Reading a Two-Helix Binder Against a Bacterial DNA Alkylation Repair Protein

The target is a DNA alkylation repair protein from bacteria. Its binding site poses a mixed chemical problem: greasy leucine, methionine and isoleucine side chains lie among tyrosines, several positive arginines and lysines, and a few negative residues. A binder has to cover the grease, answer the charges and avoid setting like charge against like. All structures and outcomes here are computed: each verdict is a prediction resting on a modelled interface score, not a measurement.

Target sequence: MDRKQNSTVIEKMVTYDNGLISEDHNFNEDTLSDWVLEACEFAFDHFKEKDNSEMLNYAFEYRINTVALRLMMGLKKVYPQLKSSKKVSDTILSLIENEKYADGRRSFILTLWENKLDTQFIEIIQKHISFWENPLFASVIVLGLTKRRIAGFAPQVRAALEQFTDKRGLHLTIRKSCQKYLTDEPKYKHFSVFLERDGSRRKKP

Starting binder: DIFFLIEFHILTLEYAVEEINKHKNDKKKEVIEFLAKDNVDVIQYLFKSDGIKAKVKAKLSKDEDGDYEVKITIKIEK

This is the structural model for those sequences.
């Protein structure tokens, strides 16, 4: 493996990541969306699909989740006005649905609810019931539902969440998150209440 | 809640290290050290963004089987 090539790839990836939390770029909806998409594509091309080195391929999940977490922080702290951008929220939704970036899906889902994009969060998890089959996705989903106090999903996914609460070898944090949602969900409001009051741009009955 | 985000990011690092350990590669330590440093930097940024003073460190150790383990230590300061 070419040591210099791997070092240059890592340095460029770090530049993409750090740019997402830098005030120096003065992002608008177009430049932020382009930056995030370029960062994800670079991570895929150089950490997943290209035969750079065996070790870099296993770093792909970490890199793509870091892009998502940096975007989450950027929206929260650096460019909060872009939370209301349809282009930005559509970009996040496209990243969640793109199988190239499935290893980072949980962190892009987290980006939605951490930034209170409740309508988009509710819509994407309703559209993709299969996400509940992966305990990492399920745990991030139930943590968001718990933090946002959203009910209505447990009847459809109870068997899976109960399996995860009892699964030996699963991280305790994941098991506790699933158990907490099942326990507290009766206290929350049905997800339809959030769709009715939210100024979401995507209202599909 | 910032502590949830920190735990989630540490979990992602632990998963990556676990996968890296399954492979024989002379660059294993270097990659793990890089990921651990980046993890510390992100956690430090998250604390700073919430106005929390903390010292965050990563310690890399190697067990008898040649597997690496990363321990993230967080010390909250008043």
């Amino acid at each position: 493996m070419d040591r210099k090539q791997n070092s240059t790839v890592i340095e460029k990836m770090v530049t993409y990541d750090n740019g997402l939390i830098s005030e120096d770029h003065n992002f608008n909806e177009d430049t932020l969306s382009d930056w995030v998409l370029e960062a994800c594509e670079f991570a895929f091309d150089h950490f997943k699909e290209k035969d750079n080195s065996e070790m870099l391929n296993y770093a792909f999940e970490y890199r793509i989740n870091t892009v998502a977490l940096r975007l989450m922080m950027g929206l929260k702290k650096v460019y909060p006005q872009l939370k209301s951008s349809k282009k930005v929220s559509d970009t996040i939704l496209s990243l969640i649905e793109n199988e190239k970036y499935a290893d980072g899906r949980r962190s892009f889902i987290l980006t939605l609810w951490e930034n209170k994009l409740d309508t988009q969060f509710i819509e994407i998890i309703q559209k993709h019931i299969s996400f509940w089959e992966n305990p990492l996705f399920a745990s991030v989903i139930v943590l968001g539902l718990t933090k946002r106090r959203i009910a209505g999903f447990a009847p459809q996914v109870r068997a899976a969440l109960e399996q995860f609460t009892d699964k030996r070898g699963l991280h305790l944090t994941i098991r506790k998150s699933c158990q907490k949602y099942l326990t507290d969900e009766p206290k929350y409001k049905h997800f339809s209440v959030f769709l009715e009051r939210d100024g979401s741009r995507r209202k599909k009955p | 809640d910032i502590f949830f985000l920190i735990e989630f990011h540490i979990l992602t690092l632990e998963y990556a290290v676990e996968e890296i350990n399954k492979h024989k590669n002379d660059k294993k330590k270097e990659v793990i050290e890089f990921l651990a440093k980046d993890n510390v930097d992100v956690i430090q940024y998250l604390f700073k963004s919430d106005g929390i003073k903390a010292k965050v460190k990563a310690k890399l150790s190697k067990d008898e089987d040649g597997d690496y383990e990363v321990k993230i230590t967080i010390k909250i300061e008043k």

The binder is a 78-residue miniprotein whose first two helices, and the loop joining them, are the parts discussed here. The starting design has no reliably modelled placement on the target, so contacts cannot be compared before and after until the working design has one. The working design is the best so far, and every trial is compared with it.

1. Trial 1. Up, down, or flat: binding after the substitutions L11G and Y15E? Prediction: flat. The working design stays as it was. Both positions are in the binder's helix 1. Glycine removes a greasy side chain, and glutamate swaps an aromatic ring for negative charge. Neither version has a dependable pose, so the contacts cannot explain the result.

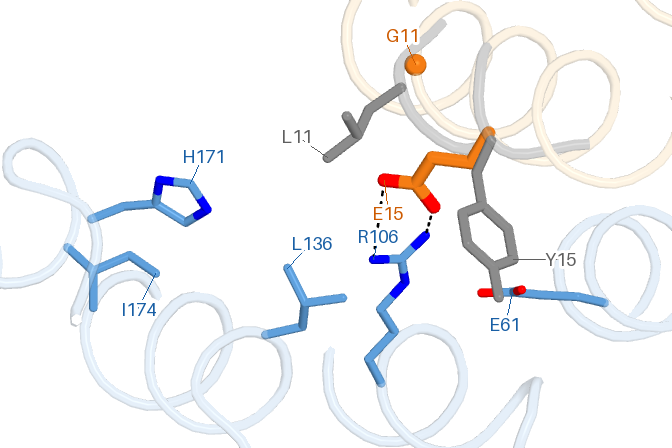
Close-up of L11G and Y15E near the target's Glu61, Arg106, Leu136, His171 and Ile174, with the old side chains gray, the new ones orange and the target's residues blue. The close-ups each come from a single predicted structure, whose polar contacts are dashed; the text goes by what most predictions agree on, which may be fewer bonds.

2. Trial 2. Explain whether the variant with I20N (helix 1) and N39V (helix 2) gains or loses affinity for the target compared with the working design. Prediction: it loses affinity, and the working design is kept. One substitution puts a polar group where there was grease; the other does the reverse. With no trustworthy contacts on either side, the loss cannot be assigned to either one.

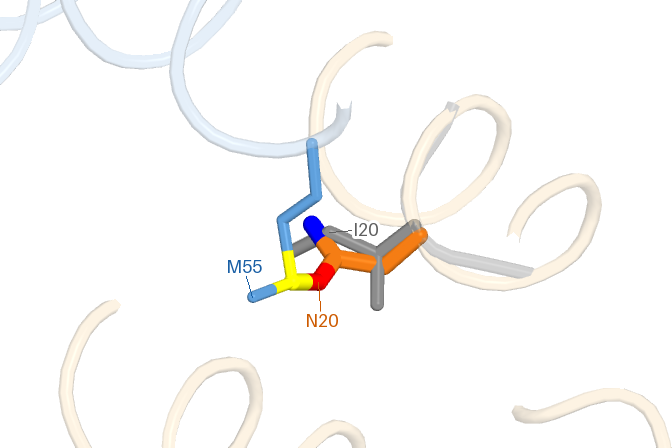
Close-up of I20N beside the target's Met55, with the old binder laid onto the new pose.

3. Trial 3. True or false: H23V together with D38E strengthens binding to the target. Prediction: false; binding is essentially unchanged, and neither substitution is kept. In the variant, the binder's Val23, in the loop, rests against the target's Met55. Glu38, in helix 2, pairs with the target's Arg63 and touches Tyr62, but sits near the negative Asp17. A likely reading is that glutamate keeps aspartate's charge, so little changes.

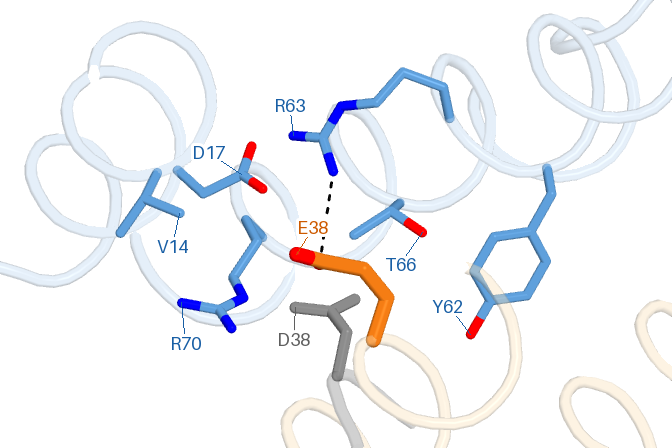
Close-up of D38E with the target's Val14, Asp17, Tyr62, Arg63, Thr66 and Arg70.

4. Trial 4. What is the likely effect of E7Q plus E14K? Prediction: likely no real change; the working design stands. Both positions are in helix 1. Glutamine removes a negative charge and lysine reverses one. No dependable contacts are modelled for either residue, before or after, so the structure offers no reason.

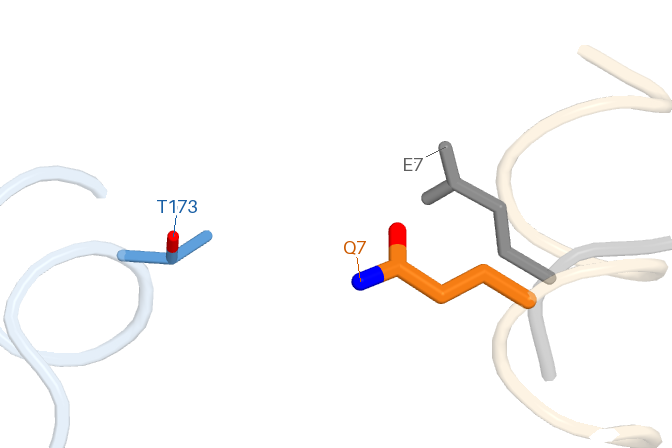
Close-up of E7Q near the target's Thr173.

5. Trial 5. Would it be possible to say how binding shifts, if at all, with Y15Q and D38E? Prediction: it doesn't shift, and the working design is unchanged. Position 15 goes from aromatic to polar, while position 38 again keeps its negative charge on a longer side chain. The pose is too uncertain to say what either residue touches.

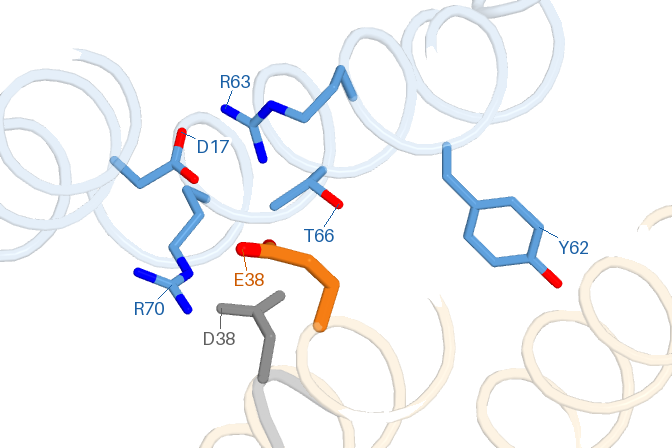
Close-up of D38E with the target's Asp17, Tyr62, Arg63, Thr66 and Arg70.

6. Trial 6. Up, down, or flat: binding after Y15D and F34D? Prediction: flat, with nothing carried forward. Two aromatic side chains, one in each helix, become short and negative. That is a drastic change in chemistry, yet neither version is placed confidently, so the flat result says little about what these positions prefer.

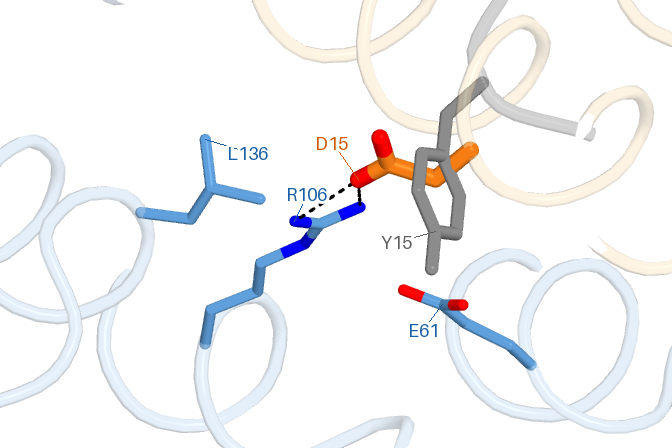
Close-up of Y15D near the target's Glu61, Arg106 and Leu136.

7. Trial 7. Explain whether the variant with Y15E and K27Q gains or loses affinity compared with the working design. Prediction: neither; affinity is conserved, and the working design remains. In the variant, the binder's Glu15 lies near the target's Glu61, an unfavorable pairing of like charges. Gln27, at the start of helix 2, hydrogen-bonds to Asn6 and to the backbone of Met1, and touches Arg3. The new polar contacts may be offset by the repulsion, though the old contacts are unknown.

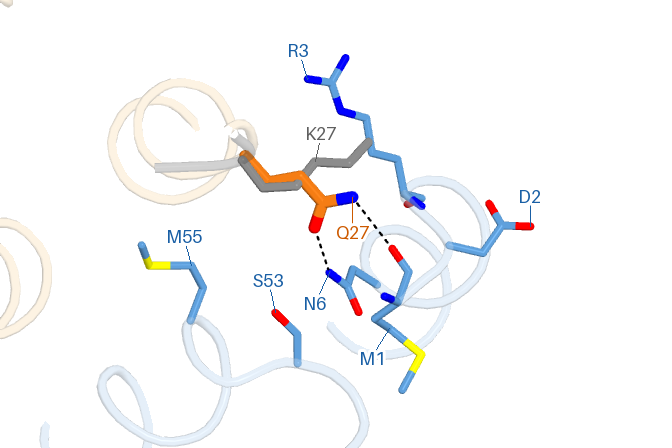
Close-up of K27Q with the target's Met1, Asp2, Arg3, Asn6, Ser53 and Met55.

8. Trial 8. True or false: L13F with Y45F strengthens binding to the target. Prediction: false; binding is essentially unchanged, so the working design stays. Position 13, in helix 1, gains an aromatic ring; position 45, in helix 2, keeps its ring but loses a hydroxyl. Both remain greasy, which may be why little moves, but no reliable contacts confirm it.

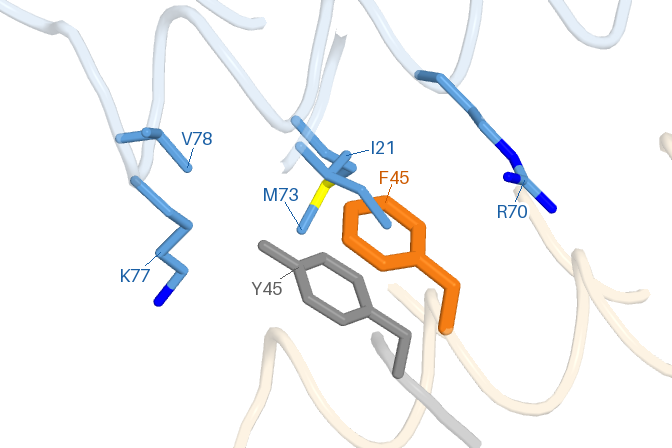
Close-up of Y45F with the target's Ile21, Arg70, Met73, Lys77 and Val78.

9. Trial 9. What is the likely effect of L5K and F34N? Prediction: likely a loss in binding; the working design is kept. Each substitution replaces a greasy side chain, one in each helix, with a polar or charged one. Losing grease is a plausible cause, but without a dependable pose it remains a guess, and the two are not separated.

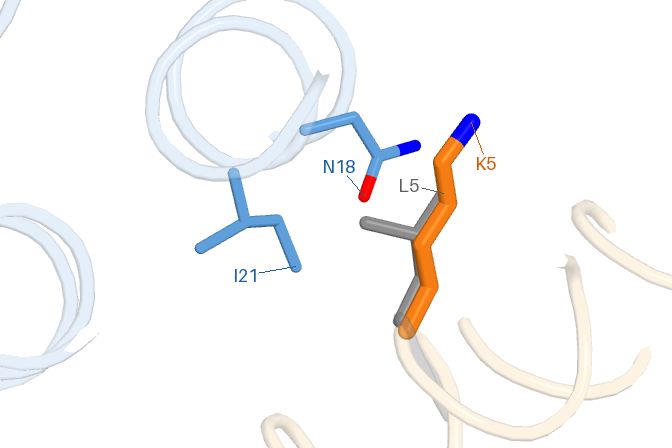
Close-up of L5K near the target's Asn18 and Ile21, with the old binder laid onto the new pose.

10. Trial 10. Would it be possible to say how binding shifts, if at all, with Y15N and V42T? Prediction: it shifts upward, and both substitutions join the working design. Asn15, in helix 1, holds no steady contact with the target. Thr42, in helix 2, hydrogen-bonds to the target's Arg70, something valine's side chain cannot do. That bond may help, but the trial does not separate the pair.

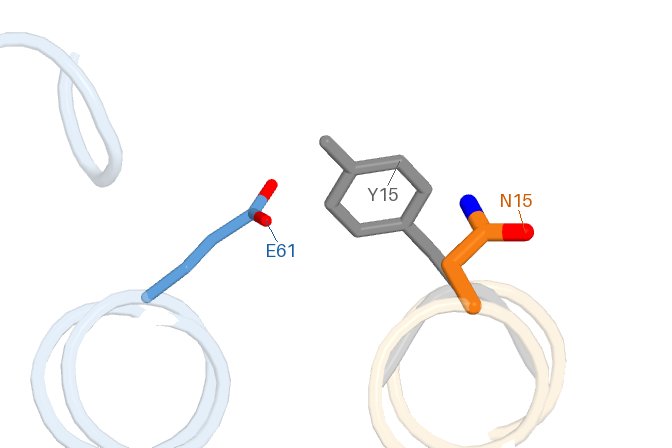
Close-up of Y15N near the target's Glu61.

11. Trial 11. Up, down, or flat: binding after L5I and N39T? Prediction: up, and both are carried forward. Leu5 already lay against the target's Met72, Leu110 and Glu114; Ile5 keeps these and adds Leu69. Thr39 preserves asparagine's contacts with Tyr62, including hydrogen bonds from both backbone and side chain. Elsewhere, His23 gains a hydrogen bond to Tyr58 but leaves Glu54, and Thr12 leaves Tyr62. The slightly fuller greasy contact at position 5 may contribute.

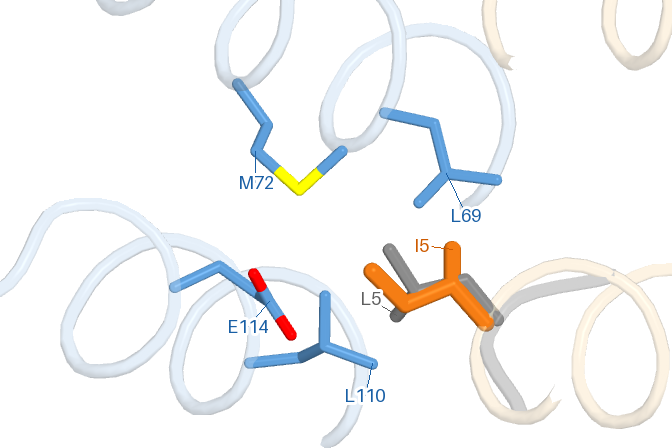
Close-up of L5I with the target's Leu69, Met72, Leu110 and Glu114.

12. Trial 12. Explain whether the variant with D38W and S49A gains or loses affinity compared with the working design. Prediction: it loses affinity, and neither substitution is kept. Asp38 had a salt bridge to the target's Arg63 and a hydrogen bond to Tyr62, despite lying near Asp17. Ser49, later in helix 2, touched Lys77 and bonded to it through its backbone. The variant has no reliable pose. Tryptophan's lack of a negative charge to answer Arg63 is a plausible part of the loss.

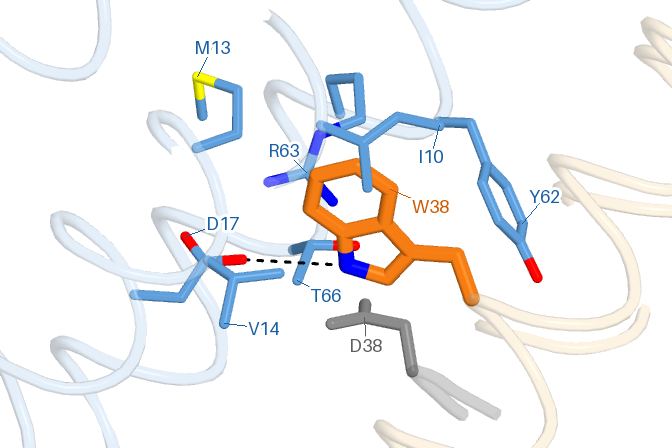
Close-up of D38W with the target's Ile10, Met13, Val14, Asp17, Tyr62, Arg63 and Thr66.

13. Trial 13. True or false: E19D with H23M strengthens binding to the target. Prediction: false; binding gets much weaker, and the working design stays. Glu19, late in helix 1, only grazed the target's Tyr58, whereas His23 in the loop packed against that tyrosine and hydrogen-bonded to it. Methionine's side chain cannot readily replace that bond, which may matter, but the variant's pose is unreliable and the two changes came together.

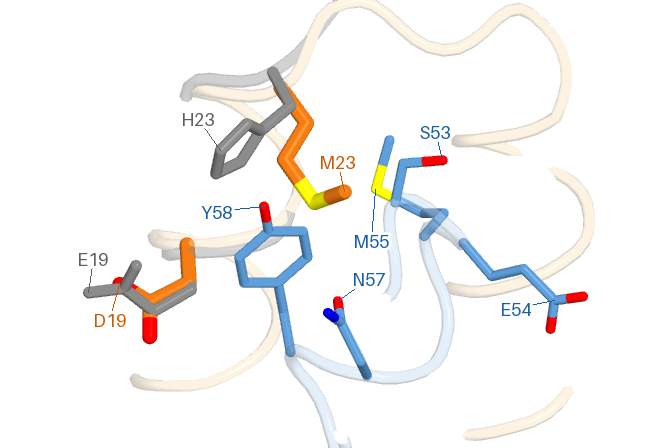
Close-up of E19D and H23M with the target's Ser53, Glu54, Met55, Asn57 and Tyr58, the variant laid onto the earlier design's pose.

14. Trial 14. What is the likely effect of L13S and L35P? Prediction: likely a large loss in binding; neither is adopted. Leu13 covered the target's Tyr62, while Leu35 covered Ala59 and Tyr62 and made a backbone hydrogen bond to Tyr62. The variant has no dependable placement. Proline tends to disrupt helices and serine gives up greasy surface, so either or both could be responsible.

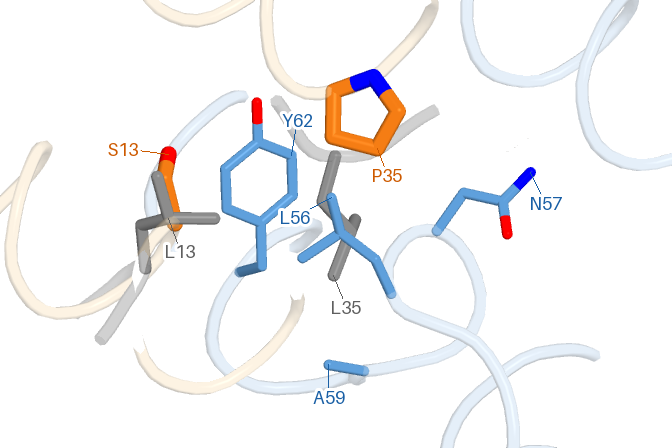
Close-up of L13S and L35P with the target's Leu56, Asn57, Ala59 and Tyr62.

15. Trial 15. Would it be possible to say how binding shifts, if at all, with F8W and D41N? Prediction: it doesn't shift, and the working design remains. Trp8, in helix 1, keeps phenylalanine's contacts with the target's Arg106 and Val140 but drops Leu110. Asp41, in helix 2, had only a marginal touch on Arg70, and Asn41 has nothing steady; nearby Tyr45 also leaves Arg70. One large aromatic replacing another probably explains the small effect.

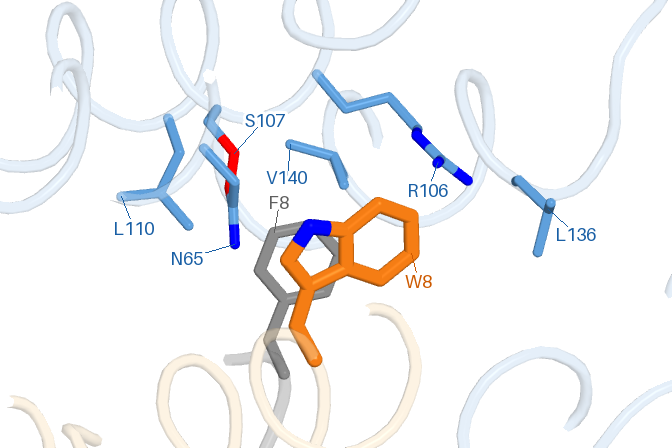
Close-up of F8W with the target's Asn65, Arg106, Ser107, Leu110, Leu136 and Val140.

16. Trial 16. Up, down, or flat: binding after F34Y and Y45D? Prediction: up, by a large margin, and both enter the working design. In helix 2, Phe34 touched the target's Ile10; Tyr34 keeps that, reaches Phe47 and hydrogen-bonds to Arg63. Asp45 retains tyrosine's contacts with Ile21, Arg70 and Met73 and adds a salt bridge to Arg70. New polar and charged partners for two arginines offer a reasonable explanation, though the shares cannot be divided.

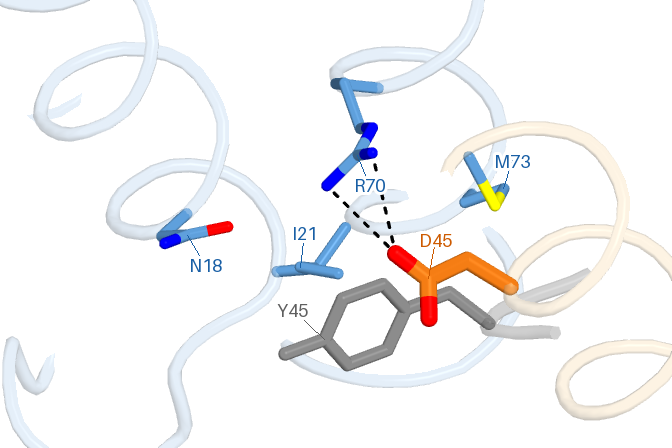
Close-up of Y45D with the target's Asn18, Ile21, Arg70 and Met73.

17. Trial 17. Explain whether the variant with E7M and Y34E gains or loses affinity compared with the working design. Prediction: it loses a great deal of affinity, and the working design is kept. Glu34 still meets the target's Ile10 but loses Phe47 and the hydrogen bond to Arg63. Position 7, in helix 1, has only a faint touch on the target either way. Losing the aromatic ring is the likelier cause, though E7M is not ruled out.

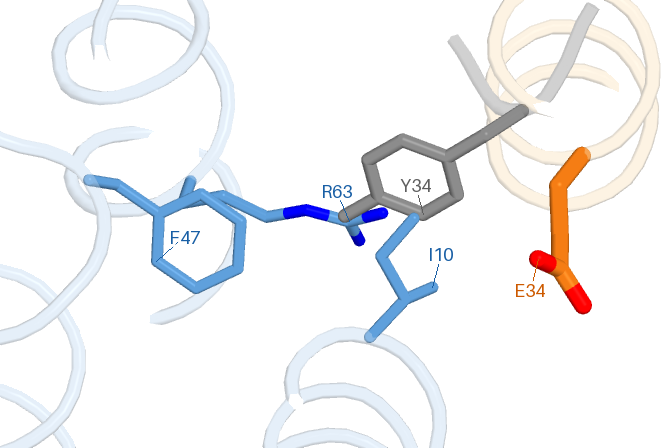
Close-up of Y34E with the target's Ile10, Phe47 and Arg63.

18. Trial 18. True or false: Y34E with D38E strengthens binding to the target. Prediction: false; binding gets much weaker, and neither is kept. Glu34 now only brushes the target's Ile10, again without Phe47 or Arg63. Glu38 keeps the salt bridge to Arg63 and touches Val14, but loses its contacts with Tyr62. Loss of tyrosine's ring at position 34 is again a plausible cause, with some of the damage possibly coming from position 38.

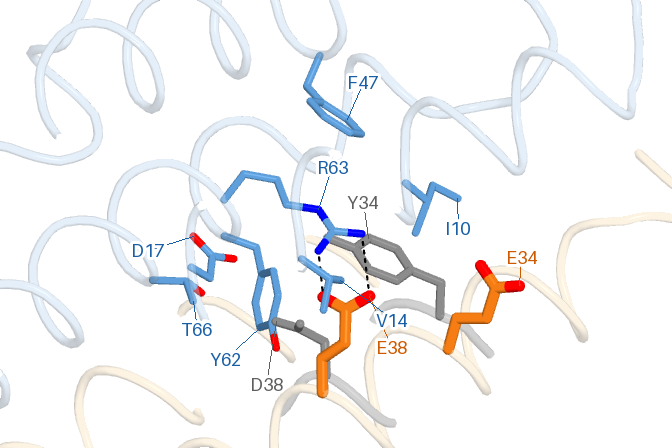
Close-up of Y34E and D38E with the target's Ile10, Val14, Asp17, Phe47, Tyr62, Arg63 and Thr66.

The overall best is the working design from trial 16, which carries L5I, Y15N, F34Y, N39T, V42T and Y45D. It is predicted to bind far better than the starting design.

Final binder: DIFFIIEFHILTLENAVEEINKHKNDKKKEVIEYLAKDTVDTIQDLFKSDGIKAKVKAKLSKDEDGDYEVKITIKIEK

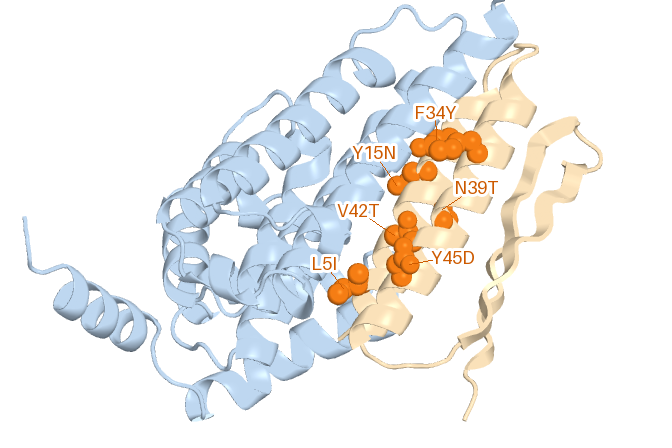
The whole final complex, with the target pale blue, the binder pale orange and the side chains that differ from the start shown as orange spheres.

What does this target want from a binder? The predictions favor greasy side chains along helix 1: Phe4, Ile5 and Phe8 line up with the target's Leu69, Leu110, Val140 and neighbors, while Leu13 joins Leu35 of helix 2 over Tyr62. Ile20 and Val31 cover Met55. Position 8 appears to accept either large aromatic tried. In the loop, His23 suits Tyr58, and methionine there came with a large predicted loss, though alongside E19D.

Helix 2 needs more polarity. Tyr34 combines a ring for Ile10 and Phe47 with a hydrogen bond to Arg63; both trials that put glutamate there fared far worse, each with a second change. Asp38 answers Arg63, Asp45 answers Arg70 and Asp50 answers Lys76. Thr39 and Thr42 add hydrogen bonds to Tyr62 and Arg70. Position 15 looks permissive, since it makes no steady contact in the final design.

The predictions advise against proline within helix 2, polar replacements for the buried grease, and tryptophan at position 38. These cautions come from paired substitutions, so each remains a strong suspicion, not an isolated effect.